# Nin one binding protein and a 72-residue minibinder, one step at a time

The target is Nin one binding protein, and the sequence shown may be a single domain of it.

Target sequence: MMTPEQRLKKNQESLESYNWYKAHHICVRCNNAPAVDGLVTCQKCREAMNASNRFRYAALTPEQKAERSAKKKAVREAWQAAGLCTRCGRKREDKQLLTCEHCRKKDKRGGKRTCKQ

Starting binder sequence: SKRFSIQYGEGIEITFIAESLDEAIKVFVEYVKISYGDEYNLEIIEKTLKKYKNKPDYGYGPPPIYIRNLDQ

Predicted structure:
Amino acid sequence: MMTPEQRLKKNQESLESYNWYKAHHICVRCNNAPAVDGLVTCQKCREAMNASNRFRYAALTPEQKAERSAKKKAVREAWQAAGLCTRCGRKREDKQLLTCEHCRKKDKRGGKRTCKQ
Amino acid sequence: SKRFSIQYGEGIEITFIAESLDEAIKVFVEYVKISYGDEYNLEIIEKTLKKYKNKPDYGYGPPPIYIRNLDQ
């Protein structure tokens, strides 16, 4: 069993590695491809994660889907009320928008709409 | 020790070791502080992860919040 000091040292090494790959825009999961702009993982690792998540979602019962939906709604509402981006949880720069500038830059295809007045 | 991966929103996914879920959450919050500084509200991260630590993550959809024991 590792001591707390041994775990700390090992976790510091992992964090240093994580931050090195993040700073160099290299996927932190596979270490073998450029990260997608604004993210820490490459497109291949994202597609693999999305496929796994679609499979997990398809296996849910209606009750489990309702529980999942309630959790996600509660988190979004709590983040909105606390001045946080409802997509990523970063602090928001503009309270009139639901998302932070970082997430808006990632989503160039359609842009984000403001809340209606 | 167990390997944990915690994802918090689309922007943070960190893997590390811990002995328990409670230790994992504390390690994660400290690492977000180190790696992301004041970009996040650390109290809200800790509160959110503690609230949902014993609830299964049912997968797909924003906001993605996972705590995974990779040794399962």
């Amino acid at each position: 069993m590792m001591t707390p000091e041994q775990r700390l040292k090992k976790n510091q090494e992992s964090l240093e590695s994580y931050n090195w790959y993040k700073a160099h825009h290299i996927c932190v999961r596979c270490n073998n491809a450029p990260a997608v702009d604004g993210l820490v993982t490459c497109q291949k690792c994202r597609e693999a994660m999305n496929a796994s998540n679609r499979f997990r979602y398809a296996a849910l019962t209606p009750e489990q889907k309702a529980e999942r939906s309630a959790k996600k709604k509660a988190v979004r509402e709590a983040w909105q009320a606390a001045g946080l981006c409802t997509r990523c949880g970063r602090k928001r720069e503009d309270k009139q928008l639901l998302t932070c500038e970082h997430c808006r830059k990632k989503d160039k295809r359609g842009g984000k709409r403001t809340c209606k007045q | 020790s167990k390997r944990f991966s915690i994802q918090y929103g689309e922007g943070i996914e960190i893997t590390f070791i811990a002995e328990s879920l409670d230790e994992a959450i504390k390690v994660f919050v400290e690492y977000v502080k180190i790696s992301y500084g004041d970009e996040y509200n650390l109290e809200i991260i800790e509160k959110t992860l503690k609230k949902y630590k014993n609830k299964p993550d049912y997968g797909y959809g924003p906001p993605p919040i996972y705590i995974r024991n990779l040794d399962q």

Every structure and every binding outcome below was computed from models of the two proteins together, and none was measured in a laboratory.

1. The mutation was Lys55→Arg, in a loop of the binder. It was predicted to be harmless, leaving affinity about where it was, so the starting design remained the best design so far. Lys55 had made only light contact with the target's Glu67. Arg55 instead lay close to the target's Lys71, which carries the same positive charge. Since one positive side chain replaced another, a small effect is unsurprising, and any attraction to Glu67 may have been offset by the nearness of Lys71.

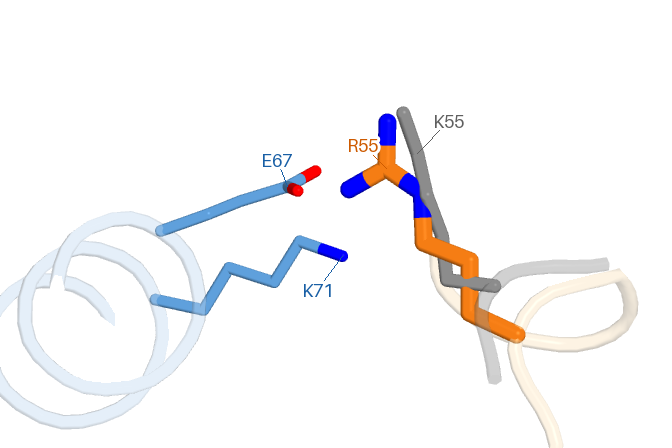
Lys55→Arg, with the old side chain in gray, the new one in orange, and the target's Glu67 and Lys71 in blue. The close-ups each come from a single predicted structure, whose polar contacts are dashed; a bond that most other predictions lack is treated as absent in the text.

2. The mutation was Val27→Leu, in the binder's first helix. Predicted affinity was essentially unchanged, and Val27 was kept. Both side chains only grazed the target's Asn11. Around them, contacts were traded: the binder's Ile14 and Phe16 now rested on the target's Leu15, and Tyr31 on Tyr18, while Tyr31 gave up its hydrogen bond to the backbone of Asn11 and its packing there, and Ile34 lost its hold on Leu15. The likeliest reading is that one greasy side chain replaced another at the edge of the contact, where a little extra size counted for little.

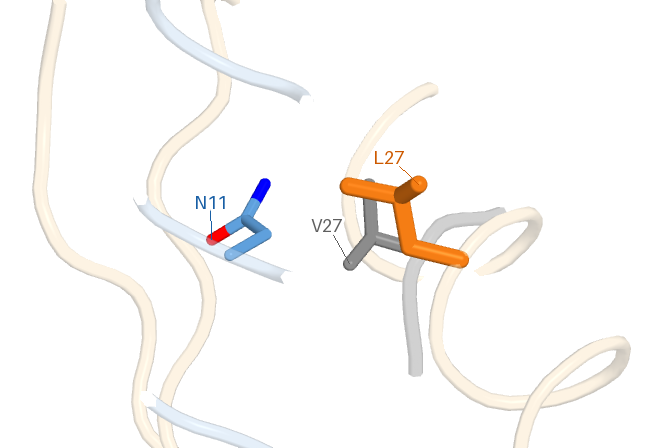
Val27→Leu in the binder, beside the target's Asn11.

3. The mutation was Ile34→Val, also in the first helix. The modelled interaction was neither clearly stronger nor clearly weaker, so Ile34 stayed. Ile34 had packed against the target's Leu15, and Val34 did the same. Valine is slightly smaller than isoleucine but just as hydrophobic, which probably explains why so little changed.

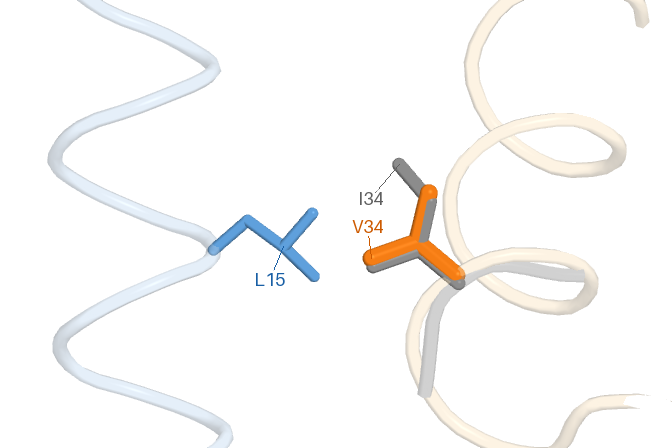
Ile34→Val in the binder, facing the target's Leu15.

4. The mutation was Lys51→Leu, in the binder's second helix. Predicted affinity increased, and Leu51 was carried forward in the new best design so far. Lys51 had held no steady contact with the target, whereas Leu51 lightly touched Lys71 and Val75. Nearby, the binder's Thr48 gained packing against Val75 and a hydrogen bond to Trp79. There were losses too: Tyr31's hydrogen bond to the backbone of Asn11, and Pro63's packing on Lys72 and Val75. A plausible reason for the gain is that leucine removed a positive charge from the neighborhood of the target's Lys71 and offered a hydrophobic surface to Val75.

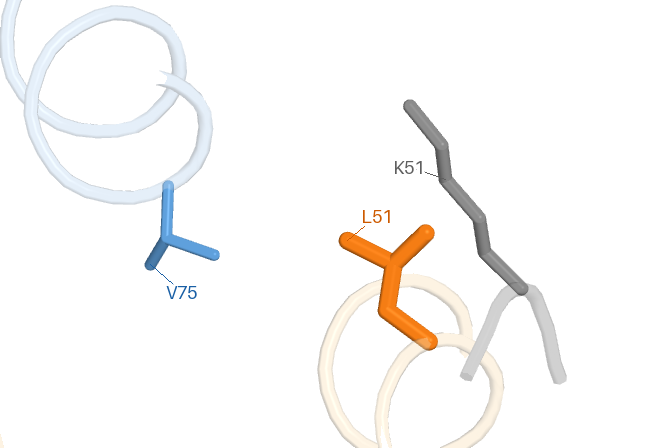
Lys51→Leu in the binder, near the target's Val75.

5. Two mutations were made together: Tyr36→Leu in the first helix and Tyr52→Ile in the second. The modelled interaction got weaker, and both tyrosines were kept. Tyr36 had packed on the target's Lys22, which Leu36 touched only lightly. Tyr52 had packed on Lys71 and Val75, and Ile52 found no steady partner. A new hydrogen bond from the backbone of the binder's Gly11 to Tyr18 did not make up for this. Each replacement is smaller than tyrosine and lacks its ring, so lost contact surface is a likely cause, but the pair cannot be separated.

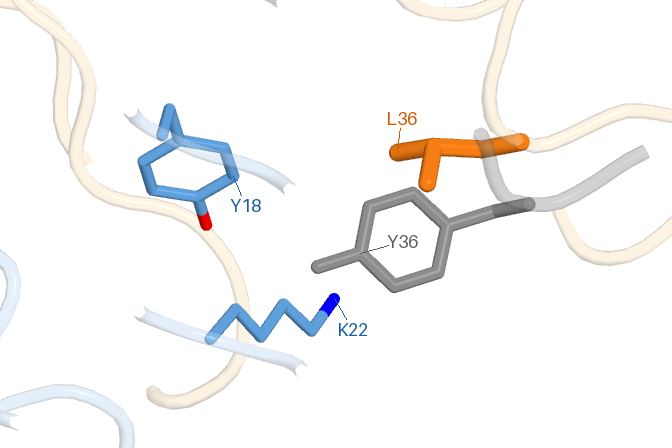
Tyr36→Leu in the binder, with the target's Tyr18 and Lys22.

6. The mutation was Tyr58→Ser, in a loop. It was predicted to make little difference, and Tyr58 stayed. Tyr58 had packed against the target's Gln64, Glu67, Arg68 and Lys71, with a hydrogen bond to Glu67. Ser58 settled against Arg56 and Tyr57 and formed a hydrogen bond to Arg68. Elsewhere, Tyr31 regained its bond to the backbone of Asn11 and the backbone of Tyr60 reached Lys72, while the binder's Glu10 lost its packing on Leu39 and its salt bridge, a pairing of opposite charges, with Arg46. The new polar contacts may have compensated for the lost aromatic surface.

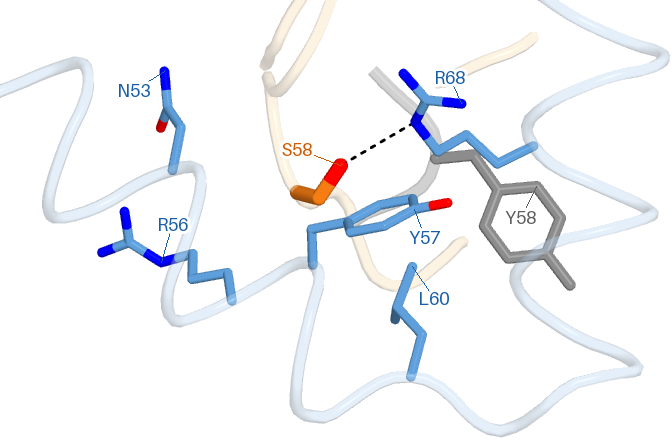
Tyr58→Ser, with the old binder laid onto the new pose, among the target's Asn53, Arg56, Tyr57, Leu60 and Arg68.

7. Two mutations came together: Thr48→Phe in the second helix and Pro62→Gln in a loop. The pair was predicted to destabilize the complex, and neither was kept. Thr48 had packed on the target's Val75 and formed a hydrogen bond to Trp79. Phe48 packed on Val75 and Ala78 without that bond. At position 62, the binder's backbone held its hydrogen bond to Arg76 either way. Farther off, Glu10 exchanged its contacts with Leu39 and Arg46 for a salt bridge with Arg87, Phe16 gained contact with Asn11 and Pro63 with Val75, and Ile17 lost Met2. Phenylalanine's side chain cannot form a hydrogen bond like threonine's, which may have contributed, though the effect of Pro62→Gln was not isolated.

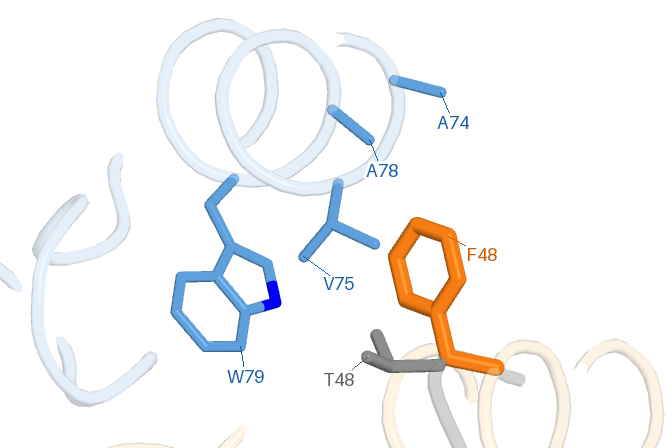
Thr48→Phe in the binder, with the target's Ala74, Val75, Ala78 and Trp79.

8. The mutations were Tyr8→Phe and Ile65→Phe, on two strands of the binder. Together they lowered predicted affinity, and both original residues stayed. Before and after, positions 8 and 65 packed against the target's Trp79. Phe16 even gained contact with Asn11, and Leu51 with Lys71. The contacts therefore do not explain the decline, and nothing here shows which mutation was responsible.

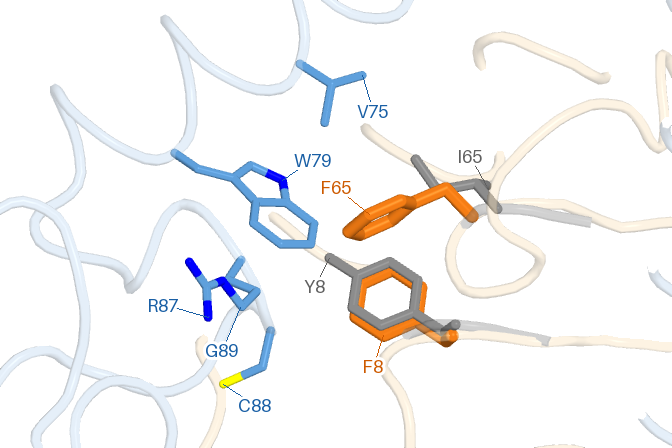
Tyr8→Phe and Ile65→Phe in the binder, around the target's Val75, Trp79, Arg87, Cys88 and Gly89.

9. The mutation was Thr48→Arg, in the second helix. Predicted affinity fell steeply, and Thr48 was kept. Thr48 had packed on the target's Val75 and formed a hydrogen bond to Trp79. With Arg48, the modelling gave no trustworthy placement of the binder, so no new contacts can be described. A long, positively charged side chain was probably a poor match for the space that threonine filled beside hydrophobic Val75.

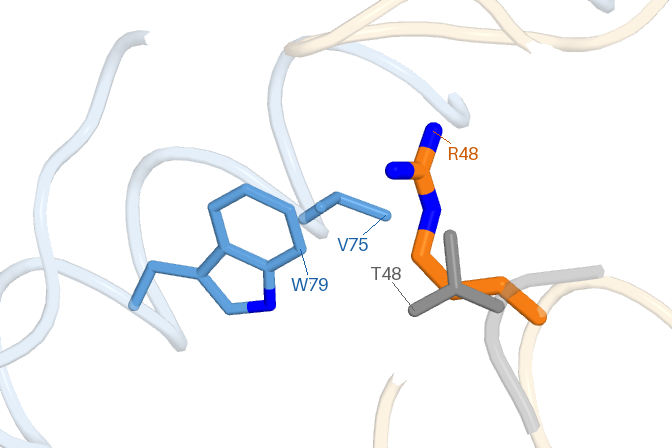
Thr48→Arg in the binder, by the target's Val75 and Trp79.

10. The mutation was Ile65→His, on the third strand. It was predicted to be harmful, and Ile65 stayed. Ile65 had packed on the target's Trp79, and His65 touched both Val75 and Trp79. Glu10 moved from Arg46 to Arg87, adding a backbone hydrogen bond there, and Phe16 gained Asn11. Ile17 lost Met2, and Tyr36 lost Lys22. Histidine is more polar than isoleucine, so it may have suited this hydrophobic patch less well even though it remained in contact.

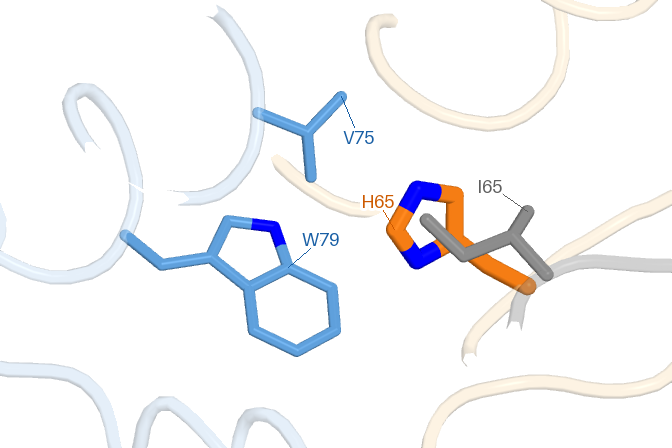
Ile65→His in the binder, against the target's Val75 and Trp79.

11. Two mutations were combined: Ser35→Thr in the first helix and Leu51→Lys in the second, the latter restoring the starting residue. The modelled interaction weakened, and neither was adopted. Thr35 formed a hydrogen bond to the target's Asn19, where Ser35 had made only slight contact. Lys51 lost Leu51's light touch on Lys71 and Val75. Pro63 gained Lys72, but Glu10 lost Leu39 and Arg46, and Ile44 lost Ala82. The return of a positive charge near Lys71 is a reasonable suspect, in keeping with step 4, but the pairing leaves this unproven.

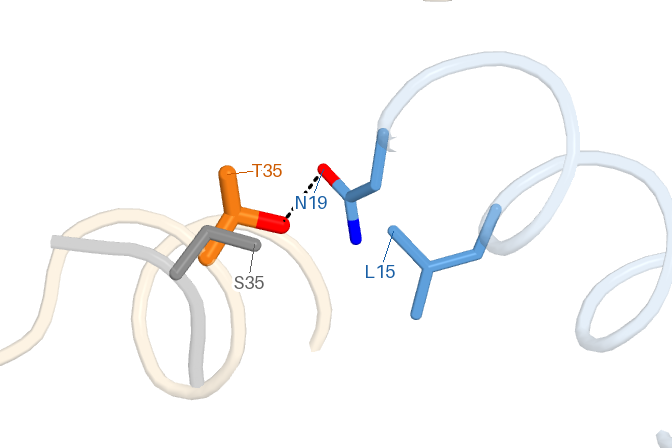
Ser35→Thr in the binder, with the target's Leu15 and Asn19.

12. The mutation was Tyr8→Arg, on the first strand. It was predicted to be strongly destabilizing, and Tyr8 stayed. Tyr8 had packed against the target's Trp79. The model with Arg8 gave no dependable pose, so its contacts cannot be read. Arginine lacks tyrosine's aromatic ring and brings a positive charge to a target already rich in lysine and arginine, which likely counted against it.

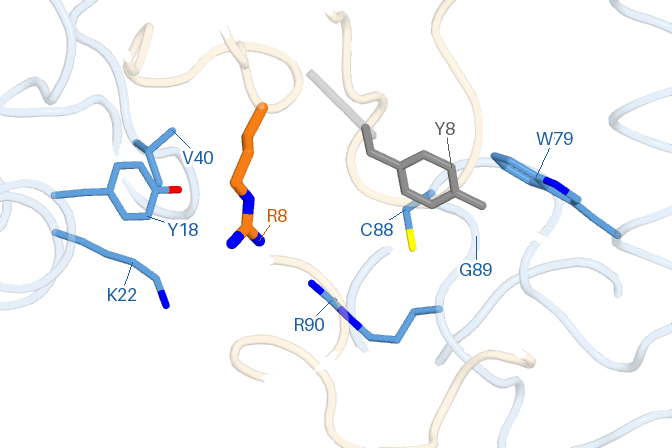
Tyr8→Arg, with the variant laid onto the earlier design's pose, near the target's Tyr18, Lys22, Val40, Trp79, Cys88, Gly89 and Arg90.

13. The mutation was Asn41→Gly, in a loop. Predicted affinity dropped by a large margin, and Asn41 was retained. Asn41 had packed on the target's Leu84, while Gly41 only brushed Leu84 and Gly89. Ile44 gained Trp79 and Tyr60 gained packing on Arg68, but Thr48 lost its hydrogen bond to Trp79, and the backbones of Tyr60 and Pro63 lost theirs to Arg68 and Lys72. Glycine has no side chain to hold its place and is unusually flexible, so the loop may have become less well ordered.

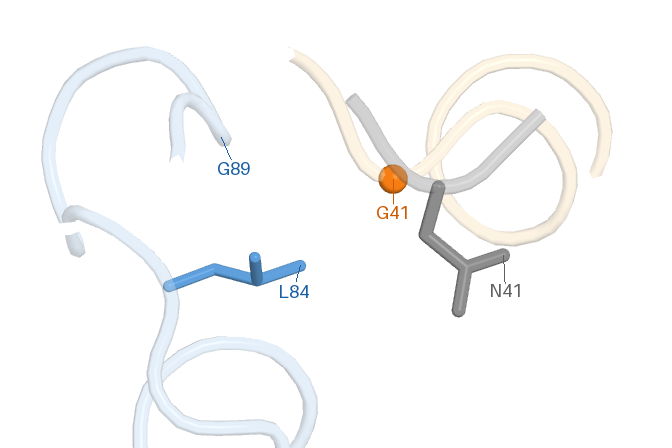
Asn41→Gly in the binder, beside the target's Leu84 and Gly89.

14. The mutations were Tyr31→Met in the first helix and Tyr60→Phe in a loop. Together they were predicted to stabilize the complex, and both were carried forward alongside Leu51. Tyr31 had packed on the target's Leu15; Met31 packed on Leu15 and Asn11. Tyr60 had packed on Asn53 and Arg54; Phe60 kept both and added Tyr57, while the backbone hydrogen bond to Arg68 persisted. Both new side chains are less polar than tyrosine, which may suit these contacts, but the gain belongs to the pair.

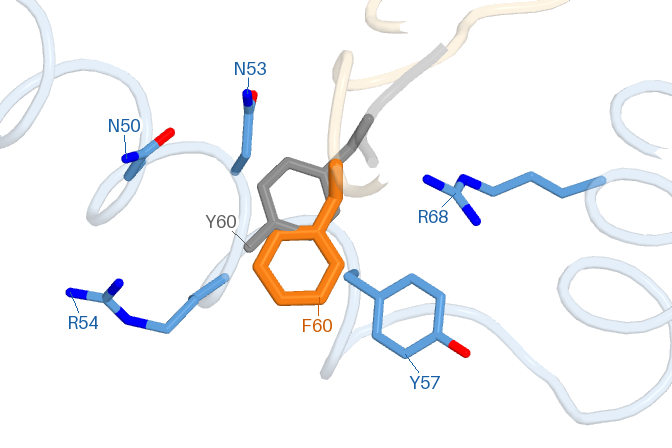
Tyr60→Phe in the binder, among the target's Asn50, Asn53, Arg54, Tyr57 and Arg68.

15. The mutation was Arg68→Asp, on the third strand. Predicted affinity barely moved, and Arg68 stayed. Arg68 had sat close to the target's Arg29, a like charge, and Asp68 made no steady contact. Relief from repulsion may have counted for little because the new negative charge found no partner.

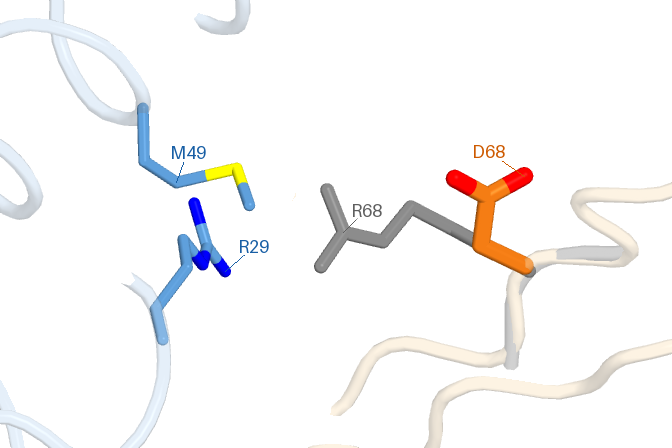
Arg68→Asp in the binder, near the target's Arg29 and Met49.

16. The mutation was Glu13→Tyr, on the second strand. Predicted affinity rose, and Tyr13 was carried forward. Glu13 had formed a salt bridge with the target's Arg29. Tyr13 gave that up but packed on both Arg29 and Met49. Thr48 also gained packing on Trp79, Tyr58 a hydrogen bond to Gln64, and the backbone of Gly59 one to Lys72, while Tyr66 lost Met49. The broad aromatic side chain probably gained more from its two neighbors than the single charge pair had offered.

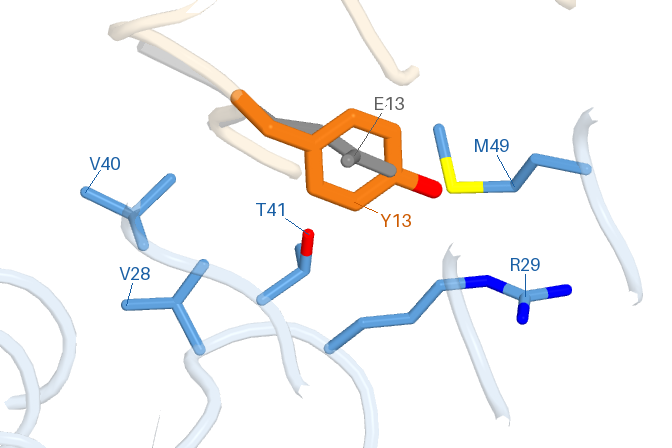
Glu13→Tyr in the binder, with the target's Val28, Arg29, Val40, Thr41 and Met49.

The best design overall was the one from step 16, which combined Lys51→Leu, Tyr31→Met, Tyr60→Phe and Glu13→Tyr. Its predicted affinity was far higher than that of the starting design.

Final binder sequence: SKRFSIQYGEGIYITFIAESLDEAIKVFVEMVKISYGDEYNLEIIEKTLKLYKNKPDYGFGPPPIYIRNLDQ

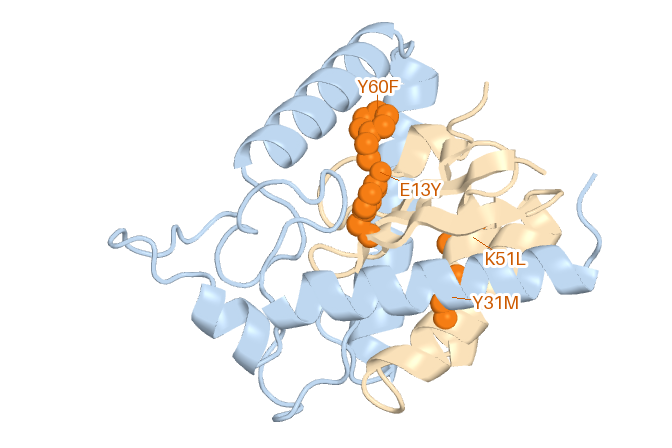
The whole final complex, with the target in pale blue, the binder in pale orange, and the side chains that differ from the start as orange spheres.

What this target wants from a binder

The predictions favored a hydrophobic and aromatic core around the target's Val75 and Trp79. There, Tyr8 was best left alone: arginine was strongly disfavored, and phenylalanine was tried only in a losing pair. Position 48 favored threonine, small and able to form a hydrogen bond; arginine fared very badly, and phenylalanine lost in company with another mutation. Position 65 favored isoleucine over histidine, with phenylalanine again tested only in a pair. At position 51, leucine was preferred to lysine, and a positive charge facing Lys71 is best avoided.

Along the first helix, position 34 needed a hydrophobic side chain for Leu15, and either isoleucine or valine served. Met31 and Phe60 were favored together, so their separate merits are unknown. Tyr36 and Tyr52 are worth keeping, though they too were tested only as a pair. Asn41 should not become glycine.

The target's many positive charges were met by Glu10, Glu19, Glu23 and Glu39 in the final model. These acids were never mutated, so keeping them is sensible but untested. Step 16 adds a caution: at position 13, an aromatic side chain packing on Arg29 and Met49 was predicted to do better than a salt bridge. Positions 27, 55, 58 and 68 tolerated the single changes tried there, which makes them reasonable places to vary.